# Editing a minibinder against a YopX domain protein

The target is a YopX protein domain-containing protein from Pseudoalteromonas.

Target sequence: MKLIGTFQIQDWQEAPDFSLGKHITFKTAQIKQVYTGDLHGQSWVKYQLVYDESGNAQFNGVEFIDGIFKDTVCKLTLMHTGKFVDGIASSQFTVIACEPFTQLKNTNGKFTSASEGKAQYQIGE

Starting binder sequence: MIELSEIPPGDLVRIRFLVDQFSPYYEGKSDEEKKAFAEKQAKNNGFKAEAWKAVLADYLAKQAQ

Predicted starting complex, target first:
Amino acid sequence: MKLIGTFQIQDWQEAPDFSLGKHITFKTAQIKQVYTGDLHGQSWVKYQLVYDESGNAQFNGVEFIDGIFKDTVCKLTLMHTGKFVDGIASSQFTVIACEPFTQLKNTNGKFTSASEGKAQYQIGE
Amino acid sequence: MIELSEIPPGDLVRIRFLVDQFSPYYEGKSDEEKKAFAEKQAKNNGFKAEAWKAVLADYLAKQAQ
């Protein structure tokens, strides 16, 4: 069972968590997104990010998706491990909860950012 | 308005990313609305408004080509 499509960022707010001089910056982000494709709906994301001096980052966090798949409400919780390198954000994630499609639980997925706020996602196998 | 070369390279990469990600939300907005949105986005993300506005101006100029 594999869901594919795009999502678009609606809101992105970053706040510093720690500052370790000018070389390393810890931040947290709260993000709202809109899903299209196989999954239609909204999501809410919390990331923690470590930026280096060049603006590259590693991040992790959780996402909750409240969507519709094939005319059925589909709610997912994802656990992200990702990176921001040379202006491109990407993540490999695990589905830690999915209702009512519990066969997606413990499957993997990924996204890659694209221009104009569009990211391509794949959820499941 | 400051030159893009005056922006620390790491900030430039991050601001460019966010400006691009929000680009659909500038469509149909007046110059005043674009400026107000840009100032809010810079504050929300801990950047100087002048750096954000310089990147936004460059982005919009390239989109118009």

All structures and binding outcomes here are a computer model's predictions about the interface, not measurements.

## Design 1

What happens when the starting binder, the first reference, receives Q41→H in helix 2?

Predicted binding is reduced, and the edit is dropped. Q41 only grazes target D11 and W12, yet with histidine the binder cannot be placed reliably. Such faint contacts do not explain the loss.

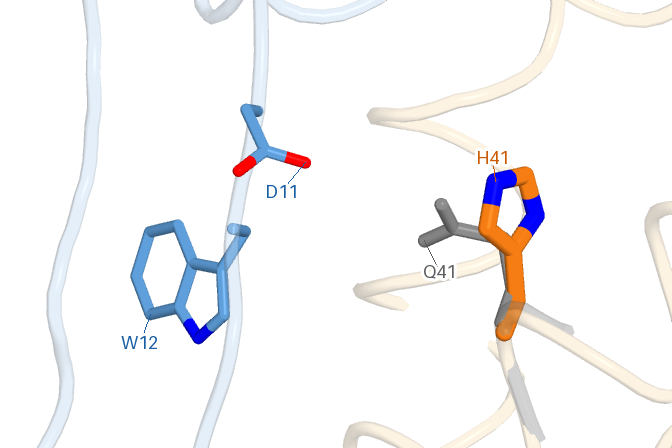
Binder edit Q41→H, with the old side chain in gray, the new one in orange and target D11 and W12 in blue. Dashes in these pictures mark polar contacts in a single prediction; a bond that most other predictions lack is treated as absent in the text.

## Design 2

How do F17→V, Q21→Y and P24→K fare together in helix 1?

The design ranks far worse and is discarded. In the reference, F17 nestles against target W12, F84 and A89, Q21 hydrogen-bonds to the target's A114 backbone, and P24 meets target E116. The new arrangement is uncertain. Valine may underfill the hydrophobic patch, or tyrosine may be too bulky, but no single edit can be blamed.

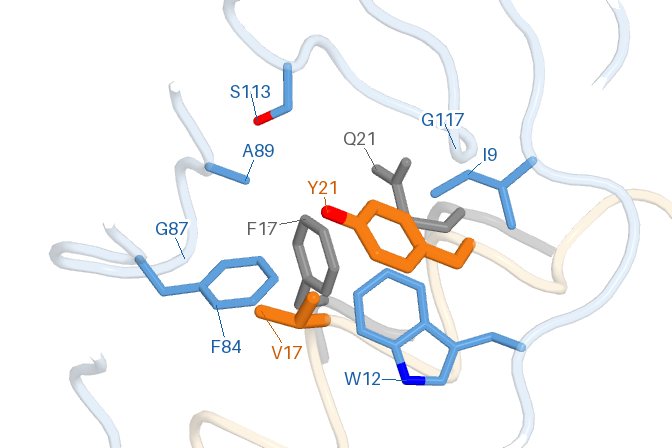
Binder edits Q21→Y and F17→V, with target residues including I9, W12, F84 and A89.

## Design 3

What does K35→R do in helix 2?

Predicted binding is essentially unchanged, so K35 stays. Both side chains are positively charged, and neither makes lasting contact with the target.

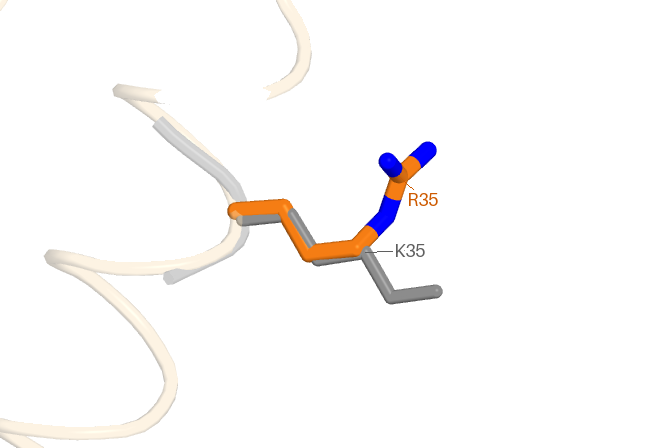
Binder edit K35→R, with no target residue near enough to draw.

## Design 4

How does W52→F in helix 3 affect the complex?

Computed binding goes up, and this design becomes the reference. Neither aromatic side chain engages the target consistently, although the contact with target E116 passes from binder P24 to S23. The smaller ring may change how the binder's helices settle together, but the contacts leave the gain unexplained.

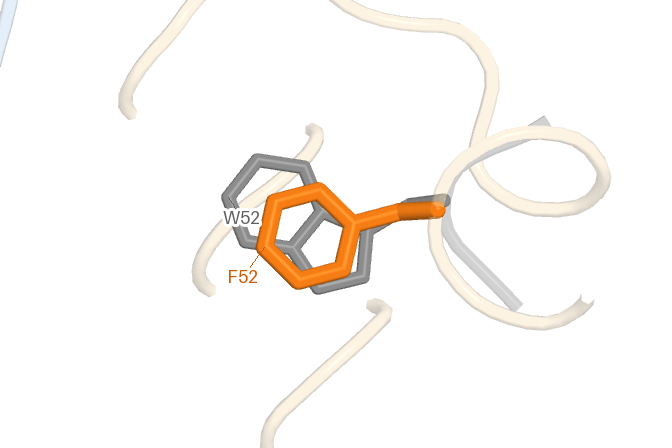
Binder edit W52→F, with no target residue close enough to show.

## Design 5

What follows from D20→M and S23→R in helix 1, plus Y59→I in helix 3?

The set is predicted to diminish binding sharply and is not kept. Beforehand, D20 lies against target S115 and hydrogen-bonds to the backbone of target E116, a residue that binder S23 contacts and Y59 skims. Afterward, the model cannot settle on a placement. Methionine probably forfeits the aspartate's hydrogen bond, though the other edits may contribute.

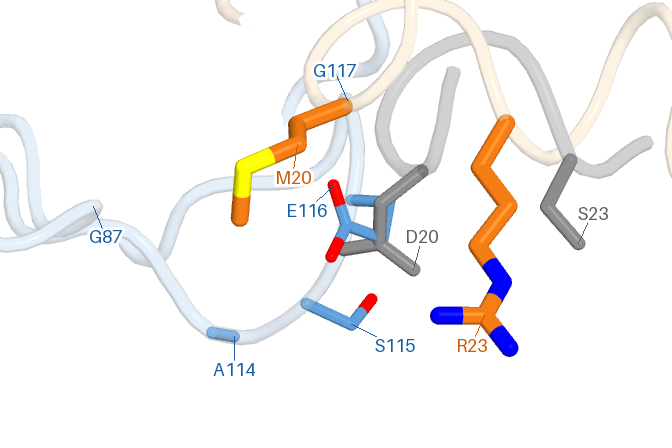
Binder edits D20→M and S23→R, with target G87 and A114 through G117.

## Design 6

Where does Y25→L in helix 1 leave the design?

It ranks far better and takes over as the reference. Y25 contacts target I9 and Q10 in the starting binder, but has no dependable partner once W52→F is present. L25 rests against target Q10.

Nearby, binder D20 gains a backbone-to-backbone hydrogen bond with target G117, and binder P24 replaces S23 and Q21 in contacting target E116 and G117. The smaller, nonpolar leucine plausibly lets this end of the helix sit more snugly against the target's loop.

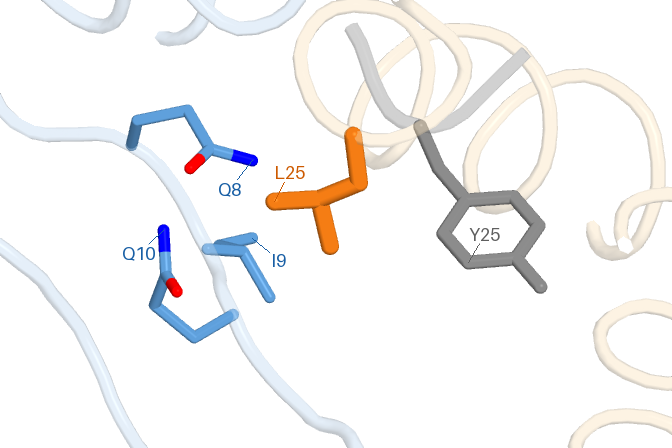
Binder edit Y25→L beside target Q8, I9 and Q10.

## Design 7

What is the effect of K34→L in helix 2?

Computed binding holds about level, and the reference stands. Neither residue has a regular partner on the target, which may be why removing the charge matters little.

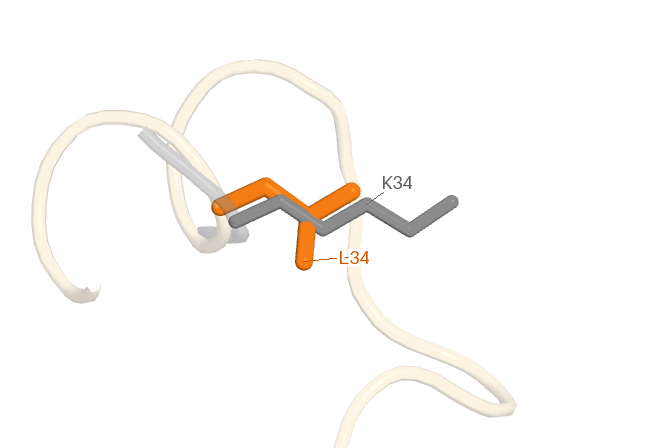
Binder edit K34→L, with no target residue within drawing range.

## Design 8

How does the binder respond to Q21→N in helix 1?

Predicted binding is greatly reduced, so Q21 remains. Its side chain lies along target I9 and hydrogen-bonds to the target's A114 backbone, while its own backbone bonds to target Q8. The asparagine version yields no trustworthy geometry. It offers the same amide on a chain one carbon shorter, suggesting that reach matters here.

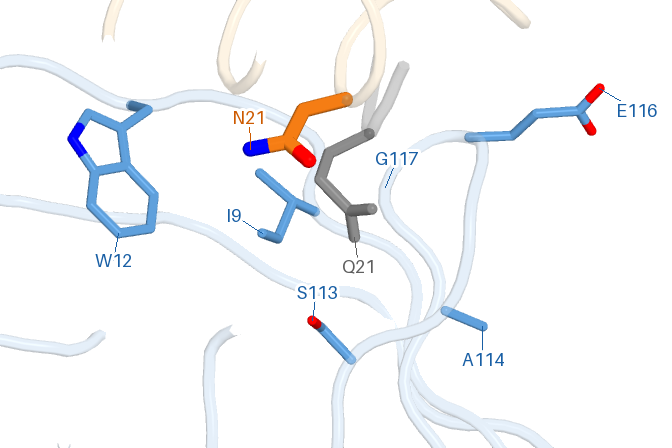
Binder edit Q21→N, with target residues including I9, W12 and A114.

## Design 9

What comes of reversing a charge in helix 1 with D20→K?

The edit is predicted to destabilize the complex severely and is rejected. The binder's position becomes uncertain. Lysine might seem a match for acidic target E116, but D20 bonds to that residue's backbone. Aspartate can accept a hydrogen bond from a backbone NH, a role that probably suits neither lysine nor the methionine of design 5.

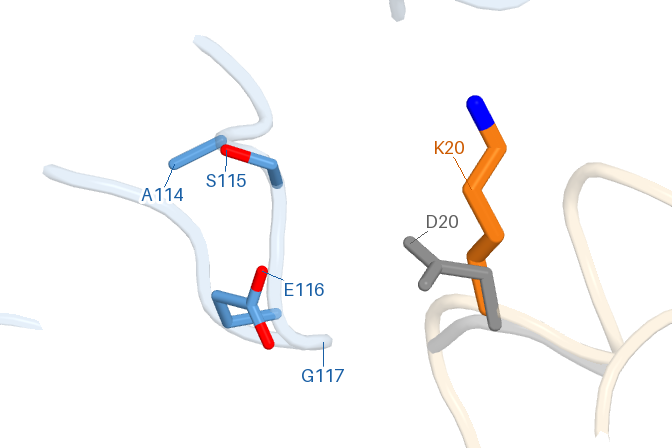
Binder edit D20→K beside target A114, S115, E116 and G117.

## Design 10

How does R14→W in helix 1 compare with the reference?

It ranks far worse, and R14 is retained. Arginine forms a salt bridge with target E14 and leans on target Y51 and G55, despite the like charge of target K27 nearby. Tryptophan contacts target W12, E14, Y51 and F84 but cannot form the bridge, and binder F17 loses touch with target I9. The added aromatic contact apparently cannot replace the charge pair.

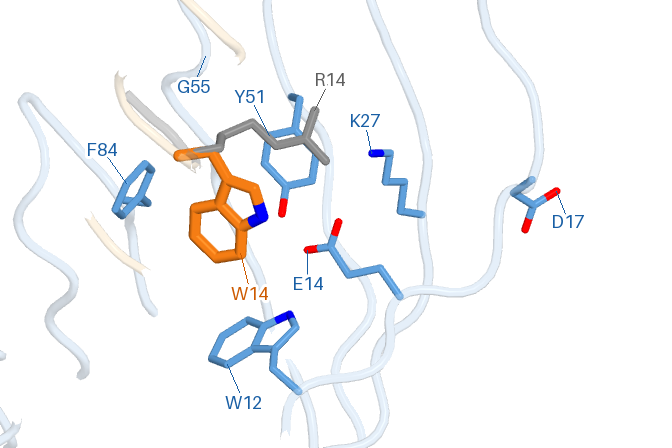
Binder edit R14→W, with target residues including W12, E14, K27, Y51 and F84.

## Design 11

What results from combining R14→H, P24→I and L25→I in helix 1?

Computed binding goes down steeply, and none of the edits is carried forward. The reference pairs R14 with target E14, sets P24 against target Q8, E116 and G117, and puts L25 on target Q10. The edited complex is too uncertain to read. Short, mostly neutral histidine probably loses the salt bridge, but its effect cannot be separated from those of the isoleucines.

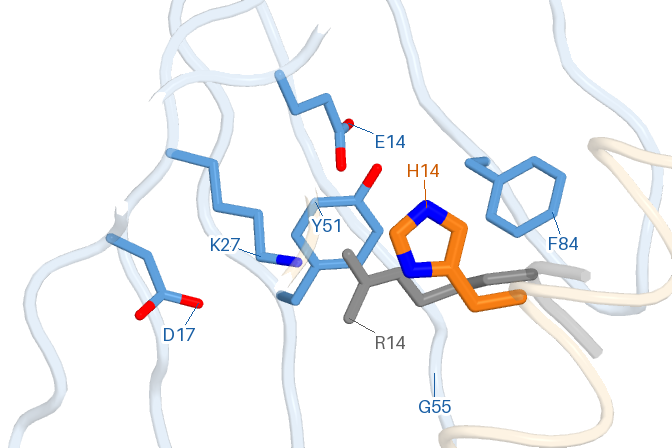
Binder edit R14→H, with target residues including E14, K27 and Y51.

## Design 12

What happens with K29→M in a loop, alongside K34→L and Q41→H in helix 2?

Predicted binding is improved, and all three edits enter the reference. Binder positions 29 and 34 make no sustained target contact before or after. Q41, by now hydrogen-bonded to target D11, gives way to a histidine that only brushes target D11 and W12.

These contacts do not account for the gain. Alone on earlier references, K34→L is neutral and Q41→H ranks worse. K29→M is never tested alone, so credit belongs to the combination in this background.

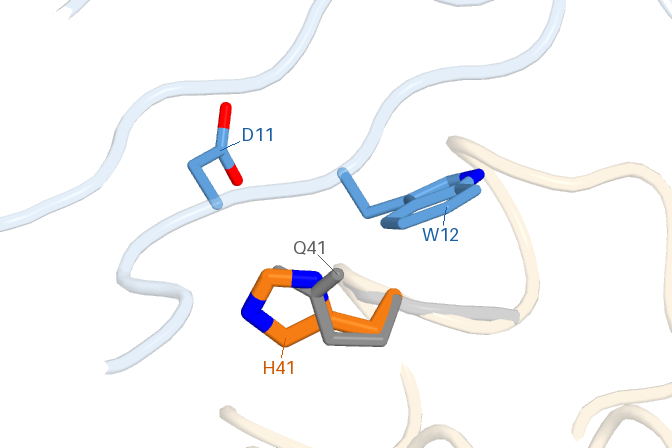
Binder edit Q41→H next to target D11 and W12.

## Design 13

How do P9→A and F22→I in helix 1 fare with N45→T in helix 2?

Together they rank far worse and are set aside. N45 hydrogen-bonds to the target backbone at W12 and E14, whereas T45 offers only a bond from its own backbone to target K27. F22 spans target I9, Q10 and D11, while I22 reaches just I9. Binder F17 also loses target I9, and binder P24 loses target E116 and G117. Either residue at position 9 merely grazes target S54, so the other two edits are the likelier causes, though neither is isolated.

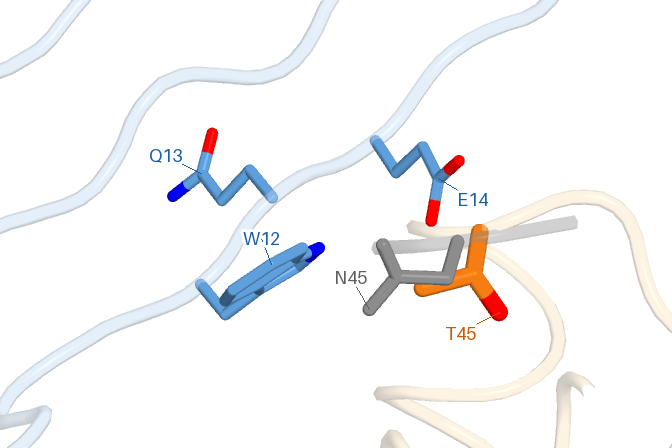
Binder edit N45→T alongside target W12, Q13 and E14.

## Design 14

What does adding a methyl group through G10→A do in helix 1?

The design ranks about the same, so G10 stays. Glycine lightly touches target E53, S54 and G55. Alanine sits more firmly on target S54, but binder R14 loses contact with target G55, and the changes may cancel.

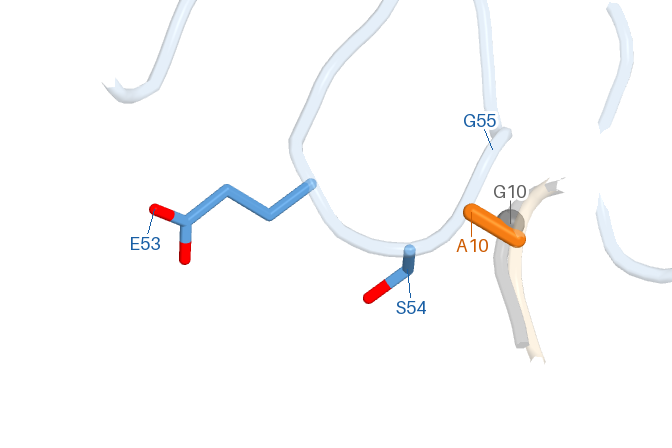
Binder edit G10→A near target E53, S54 and G55.

## Design 15

What is the outcome of L18→F in helix 1?

It is predicted to diminish binding, and L18 is kept. Both side chains contact target W12, but with phenylalanine present, binder F17 loses target W12 and binder F22 loses target Q10. The larger ring seems to disturb its neighbors' fit.

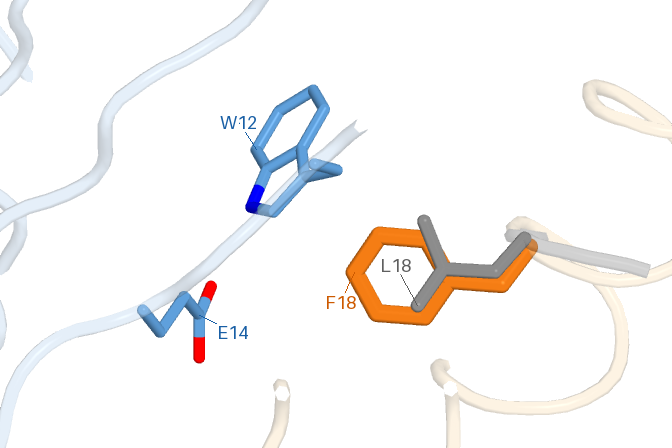
Binder edit L18→F with target W12 and E14.

## Design 16

How does V55→A in helix 3 turn out?

Predicted binding is about unchanged, and the reference keeps V55. Neither side chain holds a contact with the target, so the lost bulk appears to matter little to the interface.

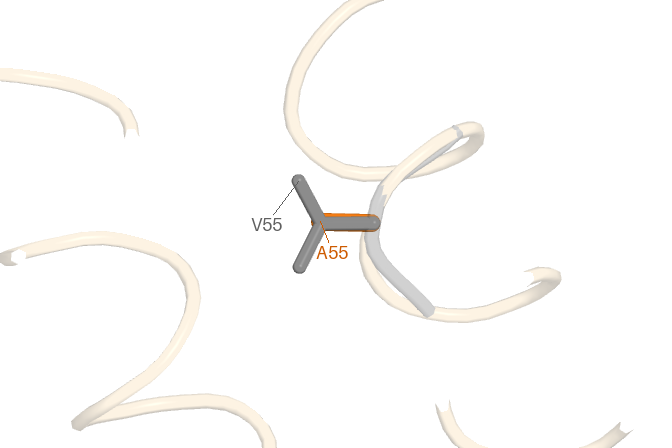
Binder edit V55→A, with no target residue near enough to appear.

## The final design

Design 12 is the overall best. It carries Y25→L, K29→M, K34→L, Q41→H and W52→F, ranks far better than the starting binder and has a confidently predicted interface.

Final binder sequence: MIELSEIPPGDLVRIRFLVDQFSPLYEGMSDEELKAFAEKHAKNNGFKAEAFKAVLADYLAKQAQ

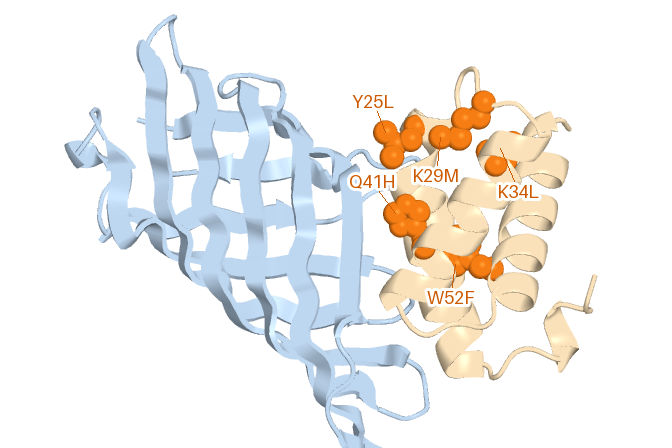
The final complex, with the target in pale blue, the binder in pale orange and side chains that differ from the start as orange spheres.

## What this target wants from a binder

The predictions favor an interface carried mainly by helix 1. Hydrophobic binder residues V13, F17, L18 and F22 cover the target patch formed by I9, W12, F84 and A89. Leucine is preferred to phenylalanine at binder position 18 and to tyrosine at 25, with P24 fitting against the target's E116 and G117 loop.

Around that core, they favor precisely placed polar groups on the binder: arginine at 14 for target E14, aspartate at 20 for the target's E116 backbone, and glutamine at 21 to reach the target's A114 backbone. From helix 2, binder N44 bonds through its backbone to target E14, while the N45 amide bonds to the target backbone at W12 and E14.

The predictions disfavor trading the salt bridge for aromatic bulk, shortening binder Q21 or reversing the charge of binder D20. Shrinking binder F17 or F22 and replacing P24 or N45 also look risky, though only on evidence from combined edits. Binder positions away from the interface are more tolerant, and some edits there improve predicted binding for reasons the contacts do not reveal.